Side-chain substitutions in an antibody Fv against an Aspergillus Ecp2 domain protein

The target was an Ecp2 effector protein domain-containing protein from Aspergillus.

Target sequence: MRVNTVISSIAMLTTAVSGHSVNCWGKALHPDFHTLRQALGAVENGPDSAKADANSCTKVFCGRDMSIRYCNEGDKTRTMPMQNIMDSVKVIAHDCKTEYDGETVAGGVVDHPDHWSVVVQTEDDDCGYYGWDEYPLADL

Starting Fv, with heavy and light chains each numbered sequentially: VH: QVQLVQSGAEVKKPGASVKVSCKASGNMSFHYAIHWVRQAPGQGLEWMGYINLRTELKKYNEKFRGKATMTSDTSASTAYMELSSLRSDDTAVYYCARSDMSNLAMDYWGQGTTVTVSS VL: DIVMTQSPSTLSASVGDRVTITCKASQDIRNDLAWYQQKPGKAPKLLISDATSLESGVPSRFSGSGSGTEFTLTISSLQPDDFATYFCQQNRYEPFTFGQGTKLEIK

Predicted starting complex, target first:
């Protein structure tokens, strides 16, 4: 008796994710992945929101040779919930994770259709933040 | 179309300072940099650093840290480079150039600013 | 700093010739290399990014090849407009260093 094989067509959902776009830094601009996780841990324990004037950015994290910026691309001052900024950093941590000179790194920009962005990049200034808690790898 | 227009030539005495401007026009995004590159007379090209006009994030070639200071005016779409404590070996053409932050190849260049330092 | 060494320093050639300019990096830069053309009194012009990617508006007679530490710029049939100085630049590790240049002269 021949066994009937049911072929289930699993539609591969290419997620056109909700209108944001990601550009990953491919050069020396991406911070070390462990440092990015420390930055996320610090942001999680910090203020609940960030404010930026029209056409300007604000640093939501600066230290350990890197920064996270929220950029307001609109024409009015805007306050952004920190969770939205963190979610954008997690997109960079996931989509832009790569190997650079033997180290795991992630950096880039997430642009949103409602005129704001998040930038994760190496920073020359040491802003003096030295938190040691890392954001859980499993949640990235 | 992207265009970079630099300030005019400068003649300075040793010990003076100079501030060169680079005005960007056209449609710019957050993921580009304005680089500064110098070329001494009859010499090659030397990368000095870059600045992002929107975020003001910057990186210096360590050779020029302390000599060059990069700043920007986001509302005017203008990058600046100030050279301090000028010496005769600072005589050069100073270019600004744009790159995509993901590629870092300089696809648009200013016309150059000649800085002459003579006693 | 990564040292970029170009050869030859000067190259004499005639219109119609095929020429090759070599760039060597002092360490592995993968494909993070750009080629620029500079004419006297003018700003450099980007020809090739990422070792092999021809920039929009650059004639197809220009091509780049190589990876790691050795790279070449080839012009398949020289035109009068191609007599200039050519620079390579690595952009993998800061500072983003240039080669010393190759002057391409009419024979």
């Amino acid at each position: 008796m021949r066994v009937n094989t049911v072929i289930s067509s699993i539609a591969m959902l290419t997620t056109a994710v909700s209108g944001h776009s990601v550009n990953c830094w491919g050069k020396a601009l991406h911070p070390d992945f462990h440092t990015l996780r420390q930055a996320l841990g610090a942001v999680e324990n910090g203020p609940d929101s960030a404010k930026a004037d029209a056409n300007s950015c604000t640093k939501v994290f600066c230290g350990r040779d890197m920064s996270i910026r929220y950029c307001n691309e609109g024409d009015k001052t805007r306050t952004m919930p920190m969770q939205n900024i963190m979610d954008s950093v997690k997109v960079i941590a996931h989509d832009c994770k790569t190997e650079y000179d033997g180290e795991t790194v992630a950096g880039g920009v997430v642009d949103h259709p409602d005129h704001w962005s998040v930038v994760v990049q190496t920073e020359d200034d040491d802003c003096g933040y030295y938190g040691w808690d890392e954001y859980p790898l499993a949640d990235l | 179309q992207v265009q970079l227009v630099q300030s005019g030539a400068e003649v300075k005495k040793p010990g003076a300072s100079v501030k060169v401007s680079c005005k960007a026009s056209g449609n710019m995004s957050f993921h580009y940099a304005i680089h500064w590159v110098r070329q001494a007379p009859g010499q090659g090209l030397e990368w000095m650093g870059y600045i992002n006009l929107r975020t003001e994030l910057k990186k210096y070639n360590e050779k020029f840290r302390g000599k060059a200071t990069m700043t920007s005016d986001t509302s005017a779409s203008t990058a600046y480079m100030e050279l301090s404590s000028l010496r005769s070996d600072d005589t050069a053409v100073y270019y600004c150039a744009r790159s995509d932050m993901s590629n870092l190849a300089m696809d648009y260049w200013g016309q150059g600013t000649t800085v002459t330092v003579s006693s | 700093d990564i040292v970029m060494t170009q050869s030859p320093s000067t190259l004499s050639a005639s219109v119609g010739d095929r020429v090759t300019i070599t760039c060597k990096a002092s360490q592995d830069i993968r494909n993070d290399l750009a080629w620029y053309q500079q004419k006297p009194g003018k700003a450099p012009k980007l020809l090739i990014s990422d070792a092999t990617s021809l920039e929009s508006g650059v004639p197809s007679r220009f091509s780049g090849s190589g990876s790691g530490t050795e790279f070449t710029l080839t012009i398949s049939s020289l035109q009068p407009d191609d007599f200039a100085t050519y620079f390579c630049q690595q952009n993998r590790y800061e500072p983003f260093t240039f080669g010393q240049g190759t002057k391409l002269e009419i024979k």

All structures and effects of substitutions were inferred from computational predictions, not measured.

The first variant carried isoleucine in place of heavy Thr55, which rested against target Cys57 and Arg69. The substitution decreased the predicted affinity. The complex could not be modelled reliably, so no contacts were available to explain the loss, and the starting sequence remained the working design.

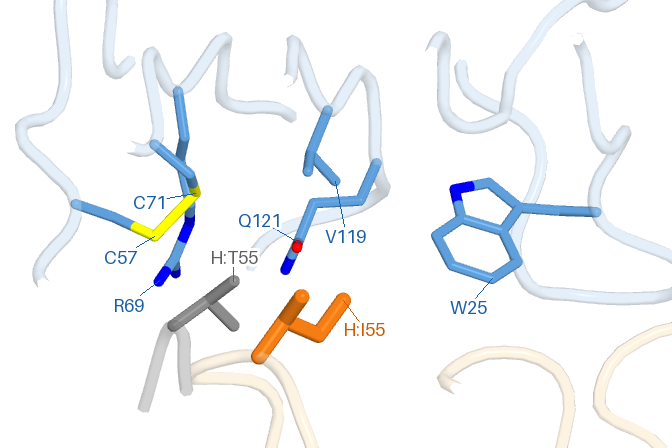
Isoleucine (orange) in place of heavy Thr55 (gray), with target residues including Cys57, Arg69 and Gln121 in blue. In every panel, a dashed line is a polar contact in that particular model; the text follows the consensus of the predictions, so the two can differ.

Tyrosine was tried in place of light Asp32, which lay against target Lys27 and formed a salt bridge with it. The computed consequence for complex formation was a loss. The variant's position on the target was uncertain, but a neutral ring cannot supply the lysine's countercharge, which may explain the result. Aspartate was retained.

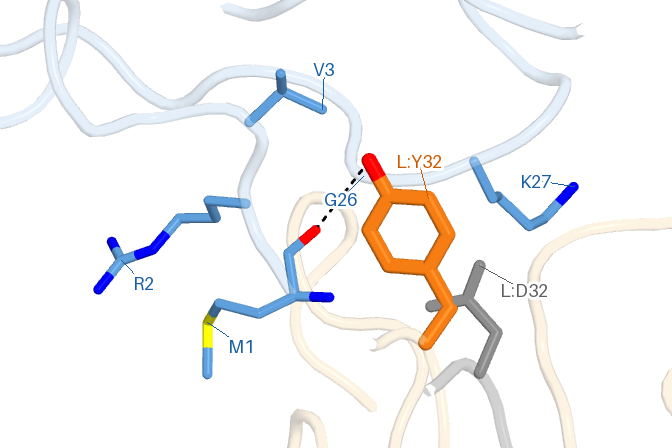
Tyrosine in place of light Asp32, with target Arg2, Gly26 and Lys27.

The next variant had threonine in place of heavy Leu57, which contacted target Arg69 and Gln121. Predicted binding improved greatly. Threonine lay against target Leu29 and hydrogen-bonded to Gln121, two contacts that heavy Tyr50 gave up, while heavy Phe30 reached target Val119 and heavy Asn103 gained a backbone hydrogen bond with target Lys27. A small side chain bearing both a methyl and a hydroxyl probably suited this partly polar surface. The variant became the working design.

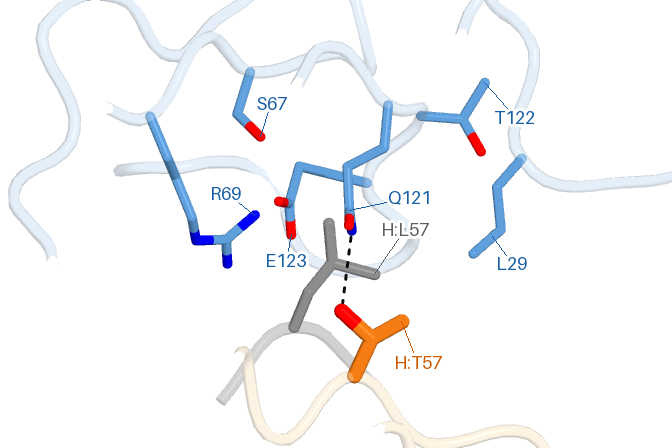
Threonine in place of heavy Leu57, with target Leu29, Arg69 and Gln121.

Tryptophan was then put in place of heavy Phe30, whose ring covered the target strand residues Cys57, Cys71, Val109, Ser117 and Val119. The substitution left the expected affinity essentially unaltered. The larger ring only grazed target Glu73, and light Asn91 lost its hydrogen bond to target Lys27. A new hydrogen bond from heavy Thr55 to target Gln121 may have offered some compensation. Phenylalanine stayed.

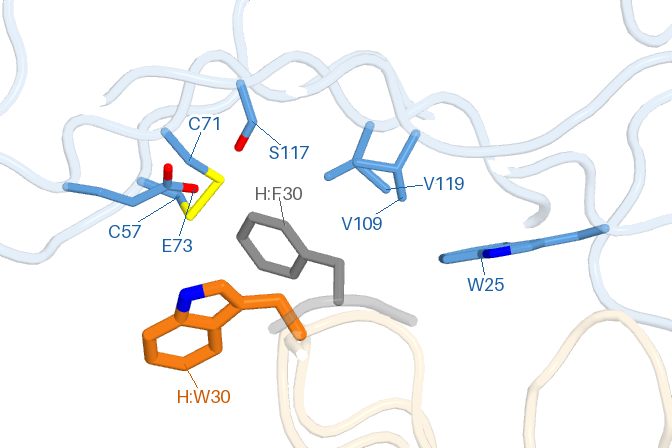
Tryptophan in place of heavy Phe30, with target Cys57, Cys71, Glu73 and Val119.

Another variant carried tryptophan in place of heavy Met101, which nestled against target Trp25 and Leu29. For complex formation, the prediction was a large loss. Tryptophan touched the same two residues, but heavy Thr57 parted from target Leu29, and the light chain lost hydrogen bonds to target Tyr100 and Asp101. The rigid indole probably could not fit without disturbing the surrounding interface, and methionine was kept.

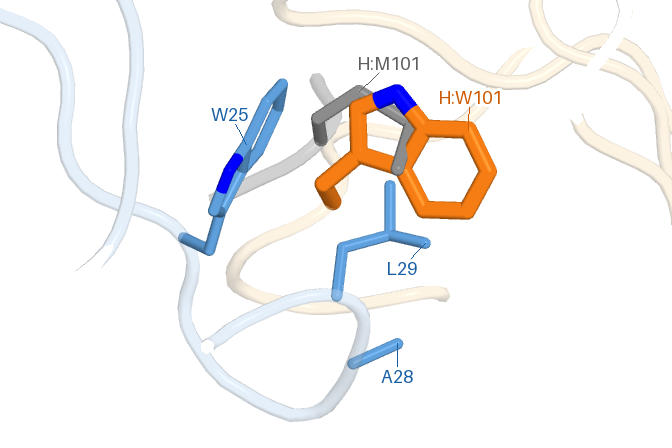
Tryptophan in place of heavy Met101, with target Trp25, Ala28 and Leu29.

Isoleucine was tested in place of heavy Leu104, which brushed target Lys27 and Ala28. Modelled binding deteriorated sharply. Isoleucine pressed against target Lys27, and although heavy His31 gained contact with target Val109, heavy Phe30 left target Val109, Ser117 and Val119. Moving the branch nearer the backbone may have altered how the heavy loops sat on the target. The substitution was not carried forward.

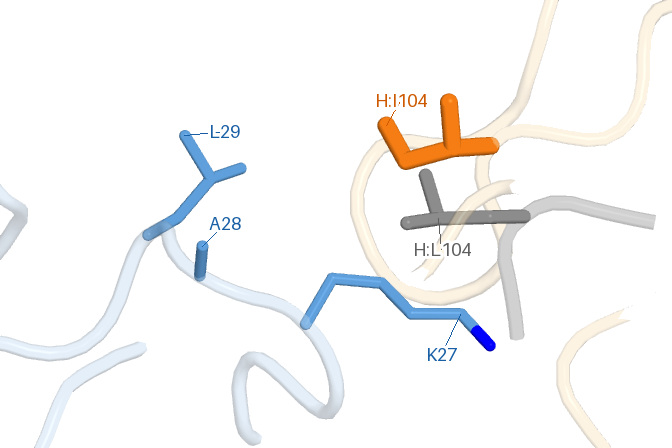
Isoleucine in place of heavy Leu104, with target Lys27, Ala28 and Leu29.

Next came glutamate in place of heavy His31, which touched target Asn23 and hydrogen-bonded to Asp111. The substitution greatly decreased the computed affinity. The new carboxylate lay close to that of target Asp111, making repulsion the likely cause. Heavy Arg54 formed a salt bridge with that aspartate, but heavy Phe30 again lost part of its footing on the target strands. Histidine remained.

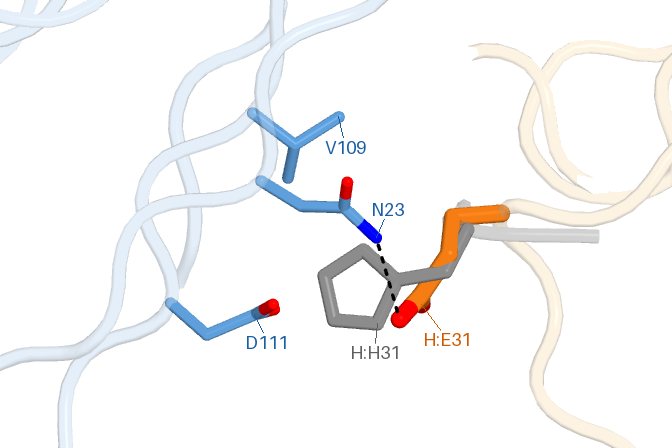
Glutamate in place of heavy His31, with target Asn23, Val109 and Asp111.

Phenylalanine was introduced in place of light Tyr93, which leaned on target Asp101 and hydrogen-bonded to it. The expected effect on complex formation was a loss. The ring still touched the aspartate, but without a hydroxyl it could donate no hydrogen bond, and that probably accounted for the difference. The working design kept tyrosine.

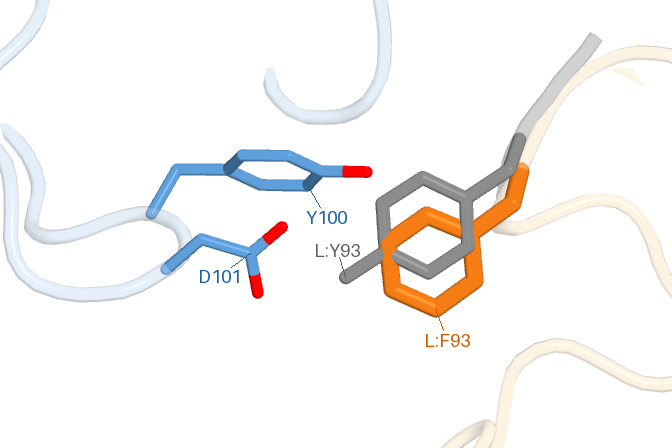
Phenylalanine in place of light Tyr93, with target Tyr100 and Asp101.

A further variant had histidine in place of heavy Leu104, at the edge of target Lys27 and Ala28. Binding was predicted to deteriorate severely. Histidine settled against target Lys27 and the Fv shifted, bringing heavy His31 to target Val109 and Ser117 as heavy Phe30 withdrew from them. Both replacements for leucine had engaged the lysine more closely, suggesting that extra contact here came at the expense of the overall fit. Leucine was again retained.

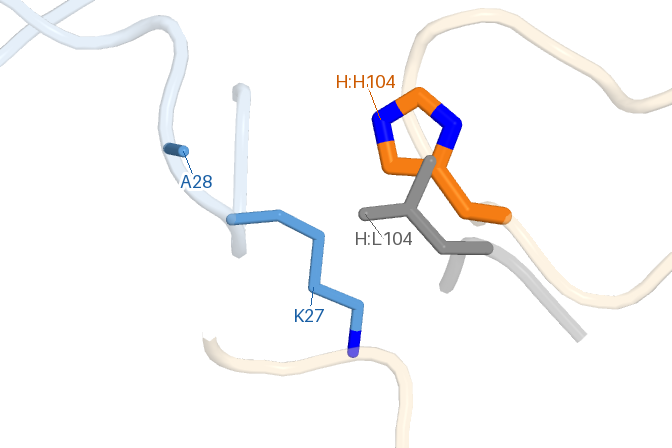
Histidine in place of heavy Leu104, with target Lys27 and Ala28.

Glycine was tried in place of heavy Arg54, which skimmed target Asn55, Ser56, Cys57, Asn72 and Glu73. The substitution increased the predicted affinity. Glycine made no persistent contact itself, but heavy Thr55 now lay against target Gln121 and hydrogen-bonded to it, and heavy His31 reached target Val109. Removing a long, loosely engaged side chain, or freeing the backbone, may have let the loop settle, even though light Arg30, Arg92 and Tyr93 lost polar interactions with target Asp101. This variant became the working design.

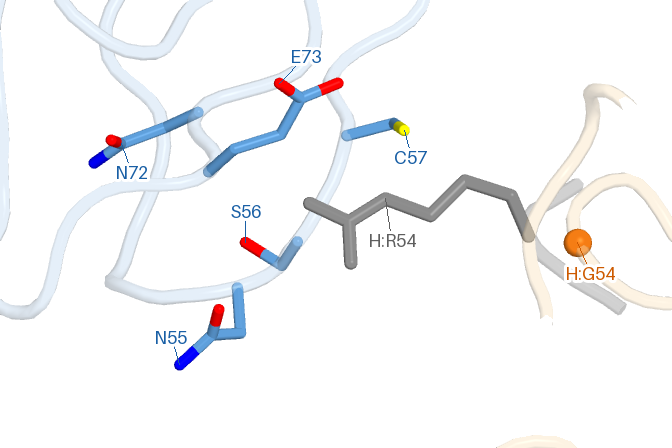
Glycine in place of heavy Arg54, with target Asn55, Ser56, Cys57, Asn72 and Glu73.

Leucine was then put in place of heavy Met101, the partner of target Trp25 and Leu29. The modelled consequence for complex formation was a large loss. Leucine preserved both contacts, but heavy Thr57 separated from target Leu29, as it had with tryptophan, and heavy Phe30 left target Ser117. Hydrophobic character alone thus seemed insufficient, and the site probably favored the flexible, unbranched chain of methionine, which stayed.

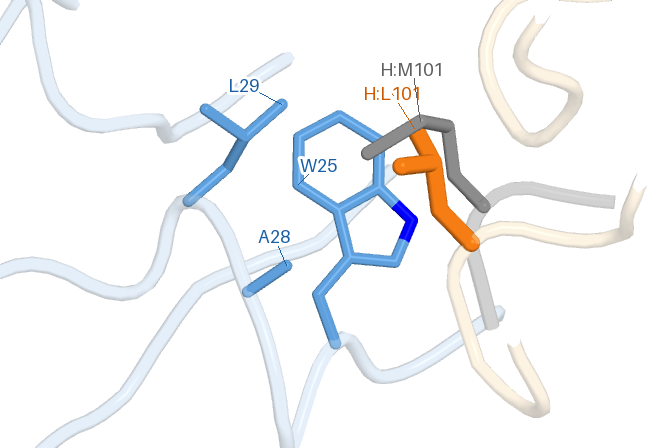
Leucine in place of heavy Met101, with target Trp25, Ala28 and Leu29.

The following variant carried leucine in place of heavy Asn52, which made only glancing contact with target Trp25. Computed binding improved. Leucine packed against the indole, where a hydrocarbon was probably a better partner than an amide. Heavy Phe30 exchanged target Val109, Ser117 and Val119 for Asn55 and Glu73, and heavy His31 gained target Cys71, so displacement of that phenylalanine was not always costly. The substitution joined the working design.

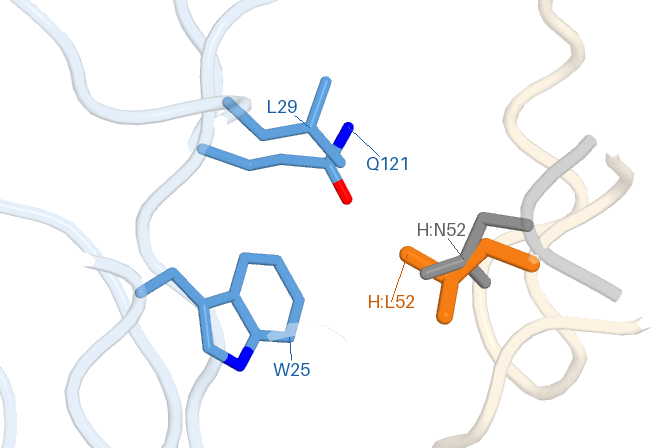
Leucine in place of heavy Asn52, with target Trp25, Leu29 and Gln121.

Leucine was next tested in place of heavy Tyr50, which by then only just reached target Leu29. The substitution greatly decreased the expected affinity. Leucine found no lasting target contact, and heavy Asp100 lost its hydrogen bond to target Asn23, although heavy Met101 and Leu104 gained contacts with target Gly26 and Lys27, respectively. The tyrosine's slight direct contact did not explain so large an effect; its ring may have supported neighboring binder loops. It was kept.

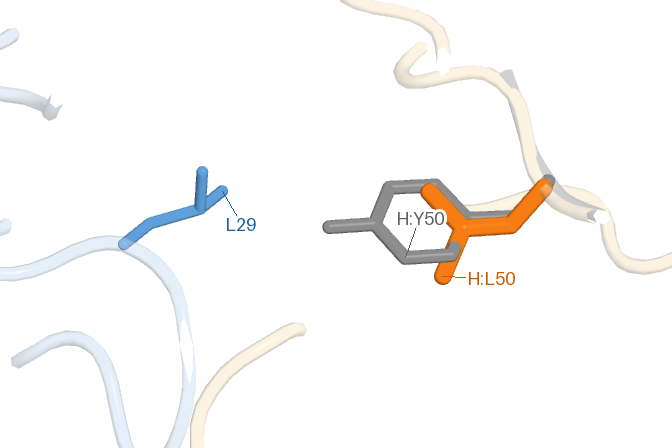
Leucine in place of heavy Tyr50, with target Leu29.

Glutamate was introduced in place of heavy Asp100, which hydrogen-bonded to target Asn23. The prediction showed no appreciable difference in complex formation. The longer side chain merely brushed the asparagine, suggesting that this hydrogen bond contributed little on its own. The working design was unchanged.

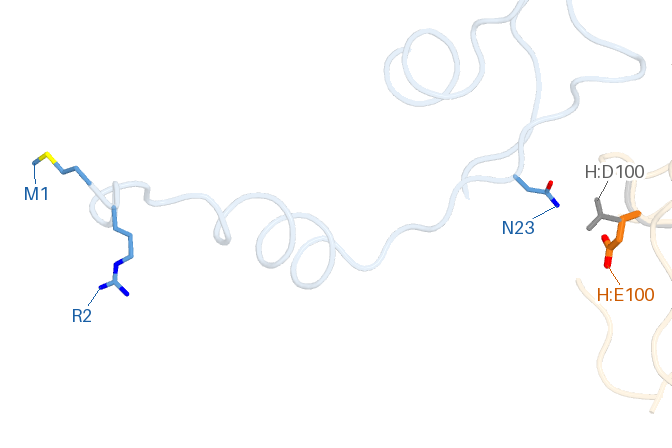
Glutamate in place of heavy Asp100, with target Met1, Arg2 and Asn23.

Asparagine was tried in place of light Asp50, which formed a salt bridge with target Lys27. Predicted binding remained comparable. The amide hydrogen-bonded to the same lysine, which perhaps sufficed because light Asp32 still offered a negative charge. The substitution was not adopted.

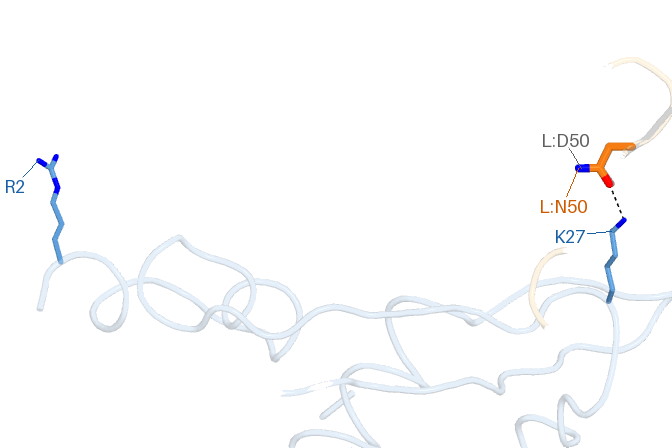
Asparagine in place of light Asp50, with target Arg2 and Lys27.

The best design overall combined leucine in place of heavy Asn52, glycine in place of heavy Arg54 and threonine in place of heavy Leu57. Its interface was modelled with confidence, and its predicted binding was far better than that of the starting Fv.

Final Fv: VH: QVQLVQSGAEVKKPGASVKVSCKASGNMSFHYAIHWVRQAPGQGLEWMGYILLGTETKKYNEKFRGKATMTSDTSASTAYMELSSLRSDDTAVYYCARSDMSNLAMDYWGQGTTVTVSS VL: DIVMTQSPSTLSASVGDRVTITCKASQDIRNDLAWYQQKPGKAPKLLISDATSLESGVPSRFSGSGSGTEFTLTISSLQPDDFATYFCQQNRYEPFTFGQGTKLEIK

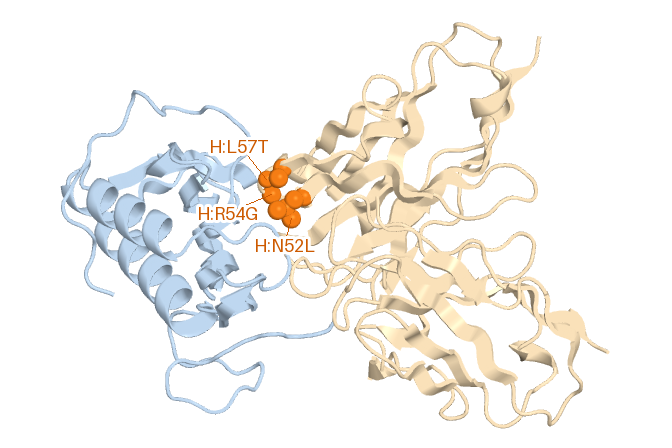
The final complex, with the target pale blue, the binder pale orange and the side chains that differ from the start as orange spheres.

Taken together, the predictions favored closely fitted nonpolar side chains around target Trp25 and Leu29, with methionine at heavy 101 and leucine at heavy 52. Beside that patch they favored threonines at heavy 55 and 57, both hydrogen-bonding to target Gln121, and glycine rather than arginine at heavy 54. Aromatic residues covered the target strands, with phenylalanine or tryptophan acceptable at heavy 30 and histidine preferred at heavy 31. In the light chain, the preferred partners were an aspartate at 32 for target Lys27 and a tyrosine at 93 for target Asp101, which in the final model also formed salt bridges with light Arg30 and Arg92.

Conservative polar substitutions were tolerated at heavy 100 and light 50. The predictions disfavored a negative charge beside target Asp111, isoleucine at heavy 55, tyrosine at light 32 and removal of the light Tyr93 hydroxyl. They also weighed strongly against every replacement tried for heavy Met101, Tyr50 and Leu104, even though the latter two scarcely touched the target.